Designing a minibinder against a 2'-5' RNA ligase family protein

A loop histidine, met by two binder helices at once, distinguishes this site on a 2'-5' RNA ligase family protein from Sphingomonadaceae. Every structure and outcome here is computed, and none is measured.

Target sequence: MNDELCPIILTAQFDAKNQAWANKLRQTHFPAERNYLDAHLTLFHHLPPHHQAEIFAMCKNLCAQYAPLNAQIDRLIHLGRGVAYHVDCPALVHLRQEMAHAFHGLLTQQDQHKPRLHITIQNKVIPAEAKNLLENLQADFTPRDMTITGFAAHAYKGGPWELLKKWQFRGQIRAG

Starting binder: MARKLSKIQRKLYEENKASGKIRDPELYLEFLRRIDELVAKARERGDVEYLEQLGITEEYFEED

That histidine is target His46, and the binder is a 64-residue protein with three helices. Each step makes one or more swaps in the parent, the best binder so far.

1. What follows from p.Glu30Arg, where the helix 2 glutamate rests against target Leu5? Predicted binding is stronger, and this becomes the parent. Arg30 only grazes Leu5, so its own contacts do not explain the gain. Among shifts elsewhere, binder Asn16 gains a hydrogen bond to the backbone of target Leu107.

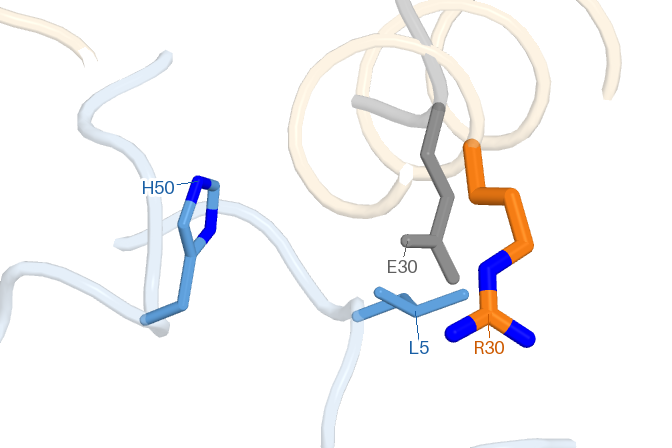
The p.Glu30Arg swap, with the old side chain gray, the new one orange, and target Leu5 and His50 blue. Dashes in these pictures mark polar contacts in a single prediction; the description keeps to bonds found in a majority of the models.

2. Binder loop residue Ile22 just brushes target His51, Gly105 and Leu106; what does p.Ile22Ala do? The modelled interface deteriorates sharply. Ala22 has no lasting target contact, and binder Asn16 lets go of target Gly105 and Leu107. The isoleucine's bulk may support the loop's shape.

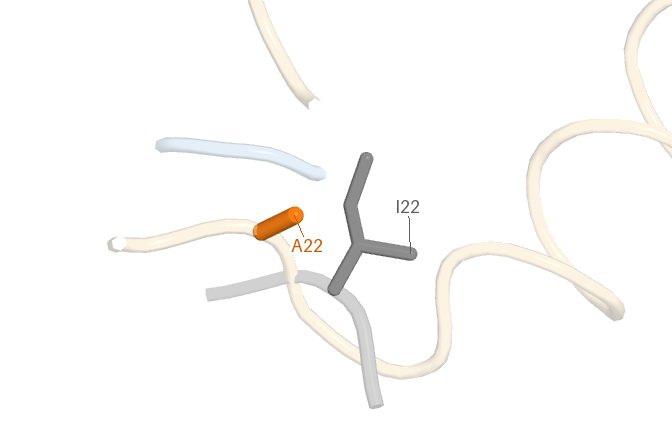
The p.Ile22Ala swap, with the old binder laid onto the new pose.

3. How does p.Leu12Ser fare, given that this helix 1 leucine lies against target Thr108? Predicted binding is about the same, and the parent stays. Ser12 keeps that contact and hydrogen-bonds to the backbone of target Gln109, perhaps offsetting the loss of nonpolar surface.

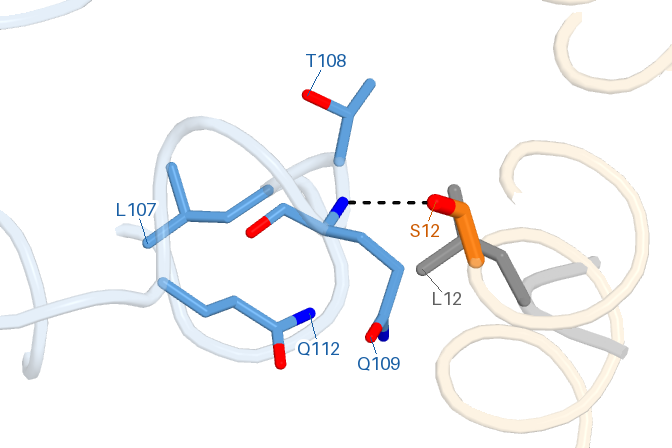
The p.Leu12Ser swap beside target Thr108 and Gln109.

4. In helix 2, binder Leu38 sits against target Pro7 and Tyr156; what comes of p.Leu38Lys? The predicted effect is strongly negative. Lys38 keeps Tyr156 but loses Pro7, and binder Arg45 loses its bond to the target Gly158 backbone. A charge probably suits this nonpolar patch poorly.

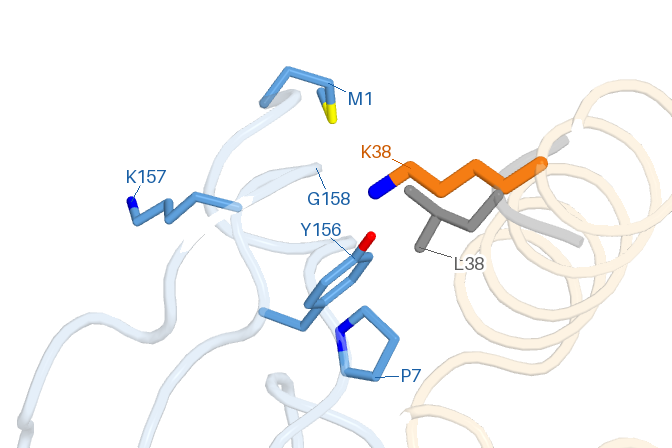
The p.Leu38Lys swap near target Pro7, Tyr156 and Gly158.

5. What about p.Asp24Ser, at a loop residue that skims target His50? The modelled interaction hardly changes, and the swap is not kept. Ser24 makes no steady target contact, suggesting a peripheral position.

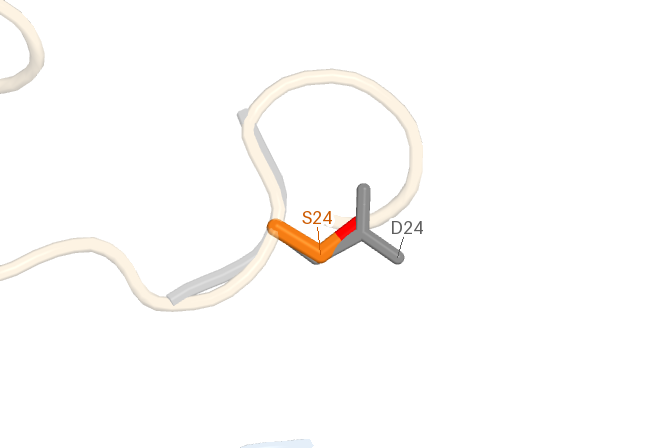
A close-up of p.Asp24Ser.

6. Binder loop residue Lys21 touches target Gly105, while in helix 3 Val48 meets target Lys124 and Gln53 grazes target His40, His45 and Thr120. What does p.Lys21Arg/p.Val48Ala/p.Gln53Glu bring? The modelled interface improves, and all three swaps carry forward. Arg21 forms a salt bridge with target Glu54, bonds to the Ala102 backbone and lies along Gly105 and Leu106. Glu53 hydrogen-bonds to target His118, while Ala48 scarcely reaches Lys124. The new polar contacts plausibly help, but no swap is tested alone.

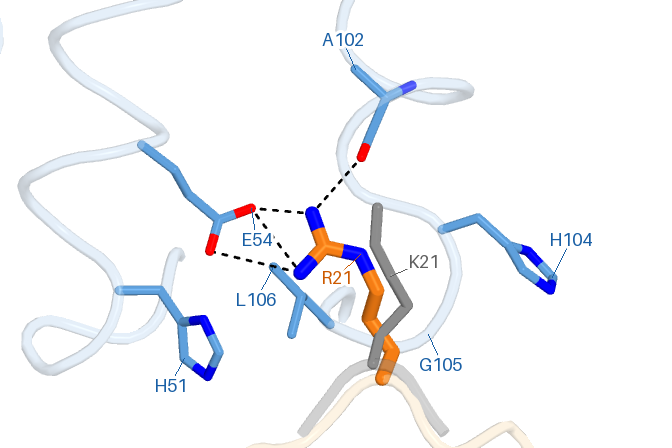
The p.Lys21Arg swap among target Glu54, Ala102, Gly105 and Leu106.

7. Binder Leu27 touches target Leu5 and His50, binder Leu38 meets target Pro7 and Tyr156, and binder Glu49 pairs with target Arg26 beside Phe30. How does p.Leu27Phe/p.Leu38Val/p.Glu49Lys turn out? Predicted binding is far weaker. The variant cannot be placed reliably, so its contacts are unknown. Repulsion between Lys49 and target Arg26 is one possible cause, and altered helix 2 packing another.

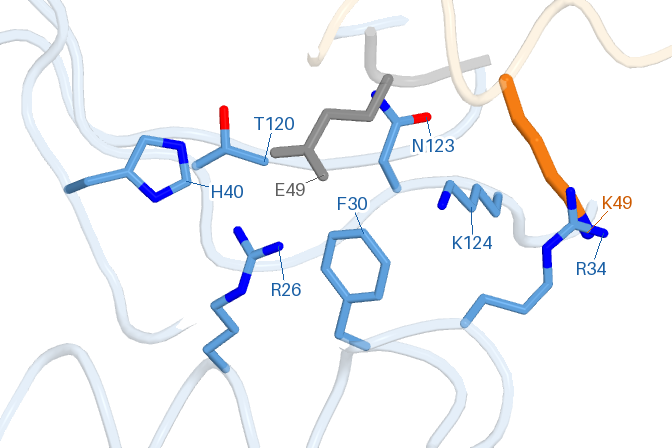
The p.Glu49Lys swap near target Arg26 and Phe30, with the variant laid onto the parent's pose.

8. Binder Asn16 bonds to the backbone of target Gly105 and Leu107, binder Arg21 pairs with target Glu54, and binder Arg30 now rests on target Leu5. What results from p.Asn16Thr/p.Arg21Ala/p.Arg30Met? The modelled interaction gets much weaker. Met30 still meets Leu5, but Thr16 and Ala21 give up the hydrogen bonds and salt bridge. Those losses are the likelier cause, though their shares cannot be separated.

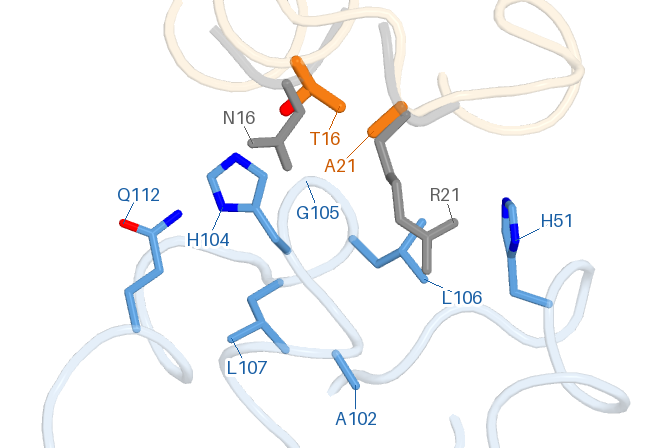
The p.Asn16Thr/p.Arg21Ala swaps beside target Ala102, Gly105 and Leu107.

9. What happens with p.Glu52Leu, where the helix 3 glutamate hydrogen-bonds to target Asn123? The swap is predicted to impair binding. Leu52 finds no steady partner, and binder Glu49 loses its salt bridge to target Arg26. This spot seems to need a polar side chain.

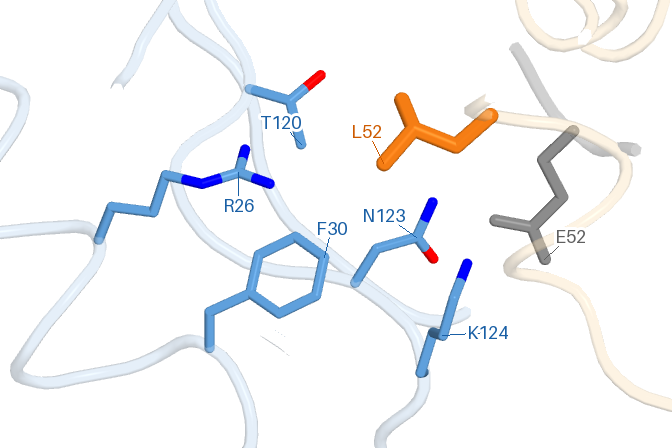
The p.Glu52Leu swap near target Arg26 and Asn123, with the old binder laid onto the new pose.

10. With binder Leu12 still against target Thr108, what does p.Leu12Val change? The predicted effect is roughly neutral, so the parent stays. Val12 touches target Thr108 and Gln109, suggesting that a smaller nonpolar group serves about equally well.

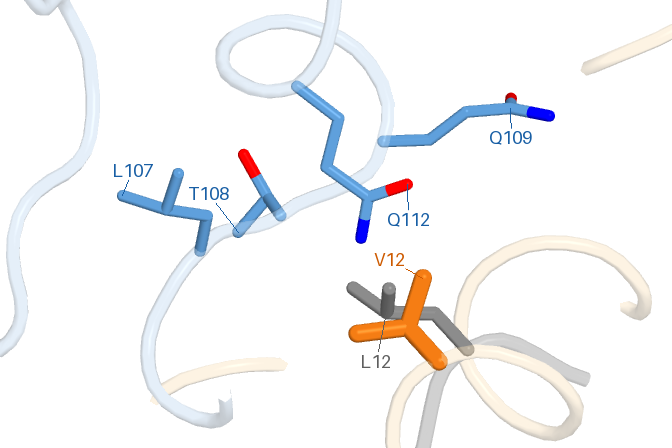
The p.Leu12Val swap beside target Thr108 and Gln109.

11. Binder Leu12 touches target Thr108, binder Tyr50 bonds to target His46 and leans on Tyr156, and binder Glu53 bonds to target His118. How does p.Leu12Gln/p.Tyr50Trp/p.Glu53Gln fare? The modelled interface deteriorates. Gln12 adds target Gln109 and Gln112, but Trp50 shifts to target Tyr36 and Gly159, and Gln53 to target Leu37 and Trp161. Helix 3 appears displaced, though no single swap can be blamed.

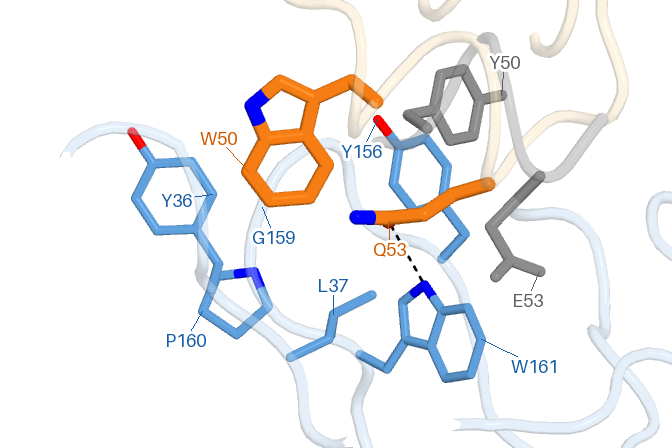
The p.Tyr50Trp/p.Glu53Gln swaps near target Tyr36, Leu37 and Trp161, with the old binder laid onto the new pose.

12. What follows p.Leu27Ile, at a helix 2 leucine touching target Leu5 and His50? Predicted binding stays about level, and leucine is retained. Ile27 keeps only His50, so its contact with Leu5 seems dispensable.

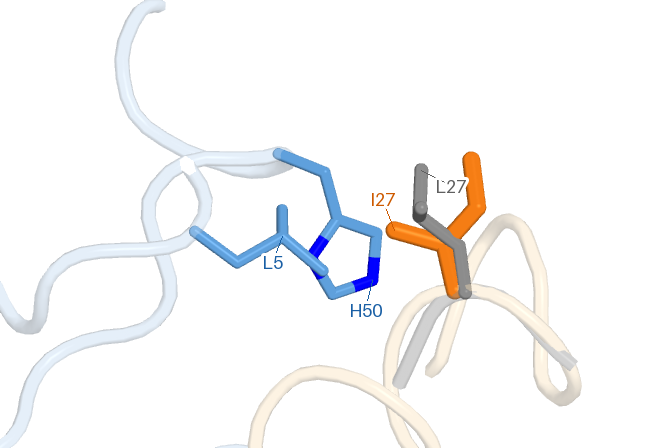
The p.Leu27Ile swap with target Leu5 and His50.

13. Binder Leu54, in helix 3, nestles against target His45, His46 and Gln110; what does p.Leu54Lys do? Predicted binding is weaker. Lys54 keeps His45 and has a backbone hydrogen bond to Gln110 but leaves His46, and binder Glu53 loses its bond to target His118. Leucine probably fits the histidine rings better than a flexible, charged chain.

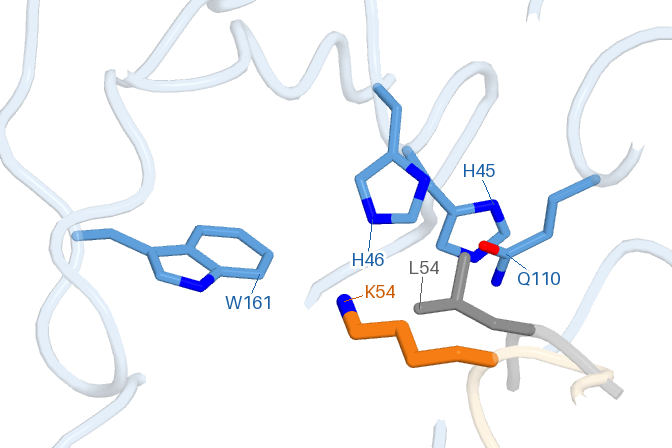
The p.Leu54Lys swap beside target His45, His46 and Gln110.

14. How does p.Leu12Thr compare, again replacing the leucine on target Thr108? The predicted effect is positive, giving a new parent. Thr12 keeps that packing, and both it and binder Glu15 hydrogen-bond to target Gln109. Threonine combines serine's hydroxyl with valine's branching, which may explain a gain that neither gives alone.

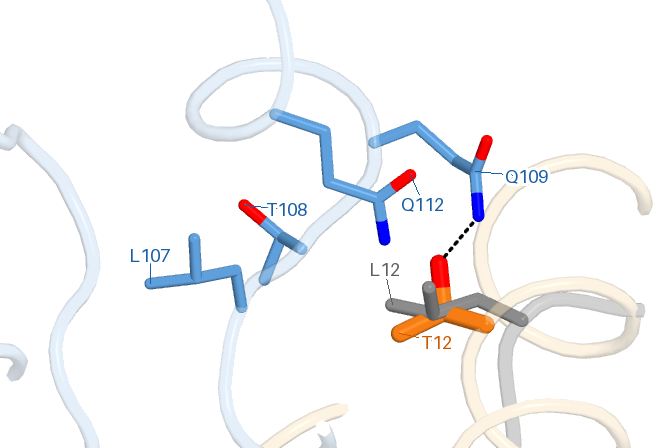
The p.Leu12Thr swap beside target Thr108 and Gln109.

15. What comes of p.Tyr50His, where the tyrosine bonds to target His46 and lies against Tyr156? The modelled interaction gets weaker. The new histidine bonds instead to target Tyr36, Tyr156 and the Gly158 backbone, while binder Arg45 loses its bond to Tyr156. Like tryptophan earlier, it misses His46, suggesting that tyrosine's hydroxyl and reach matter.

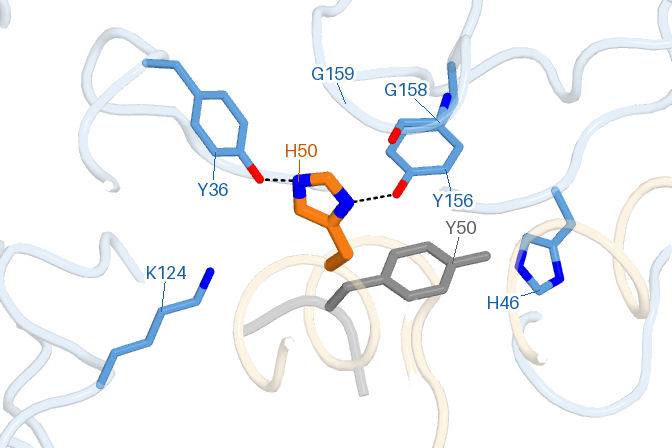
The p.Tyr50His swap among target Tyr36, His46, Tyr156 and Gly158.

16. In helix 1, binder Lys11 only brushes target Gln109; what is the effect of p.Lys11Ser? The modelled interface is about as good as before, and the parent stays. Ser11 bonds to Gln109 as binder Thr12 and Glu15 stop doing so, apparently an even trade.

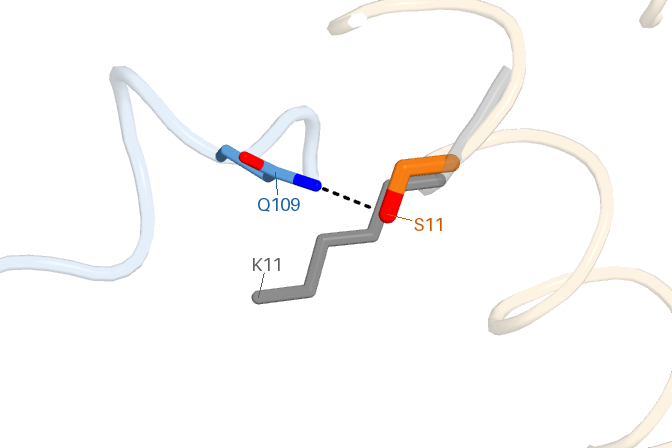
The p.Lys11Ser swap with target Gln109.

17. Binder Thr12 bonds to target Gln109, binder Asn16 to the target Leu107 backbone, and binder Arg21 to target Glu54 and the Ala102 and His104 backbone. What does p.Thr12Tyr/p.Asn16Val/p.Arg21Gly yield? It is predicted to impair binding severely. Tyr12 picks up the Leu107 backbone, but Val16 loses steady contact and Gly21 merely skims the target. As in step 8, losing both Asn16 and Arg21 is a plausible cause, although the swaps are not isolated.

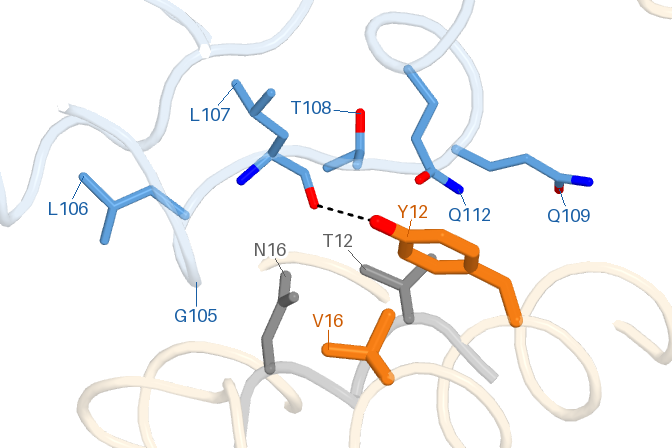
The p.Thr12Tyr/p.Asn16Val swaps near target Gly105, Leu107, Thr108 and Gln109.

The best design comes from step 14 and carries p.Leu12Thr/p.Lys21Arg/p.Glu30Arg/p.Val48Ala/p.Gln53Glu. Its predicted binding is far stronger than the starting binder's, and its interface is modelled with confidence.

Final binder: MARKLSKIQRKTYEENKASGRIRDPELYLRFLRRIDELVAKARERGDAEYLEELGITEEYFEED

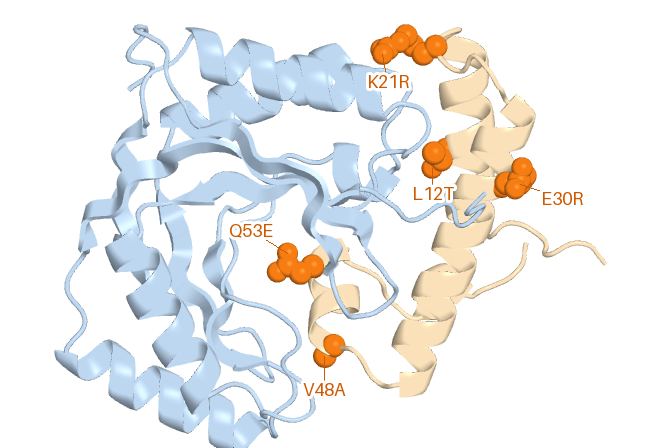
The final complex, with the target pale blue, the binder pale orange, and side chains that differ from the start as orange spheres.

Along the target stretch from Ala102 to Gln109, the predictions favor hydrogen-bonding binder residues: a small, branched Thr12 and, judging from combined swaps, Asn16 and a long, positive Arg21 that also reaches target Glu54. They favor keeping the bulk of binder Ile22, despite its scant contact.

In helix 2, they favor nonpolar Leu38 on target Pro7 and Tyr156, and arginine over glutamate at binder position 30. Binder Phe31 and Ile35 also line the modelled interface but are untested. In helix 3, they favor Tyr50 and Leu54 against target His46, and Glu52 facing target Asn123. Acidic binder Glu49 and Glu53, facing target Arg26 and His118 respectively, have support only from combined swaps.

Binder positions 11, 24 and 27 tolerate the single swaps tried. The changes to avoid, by these predictions, are lysine in place of binder Leu38 or Leu54, another ring in place of Tyr50, and nonpolar replacements for the residues that hydrogen-bond to the target.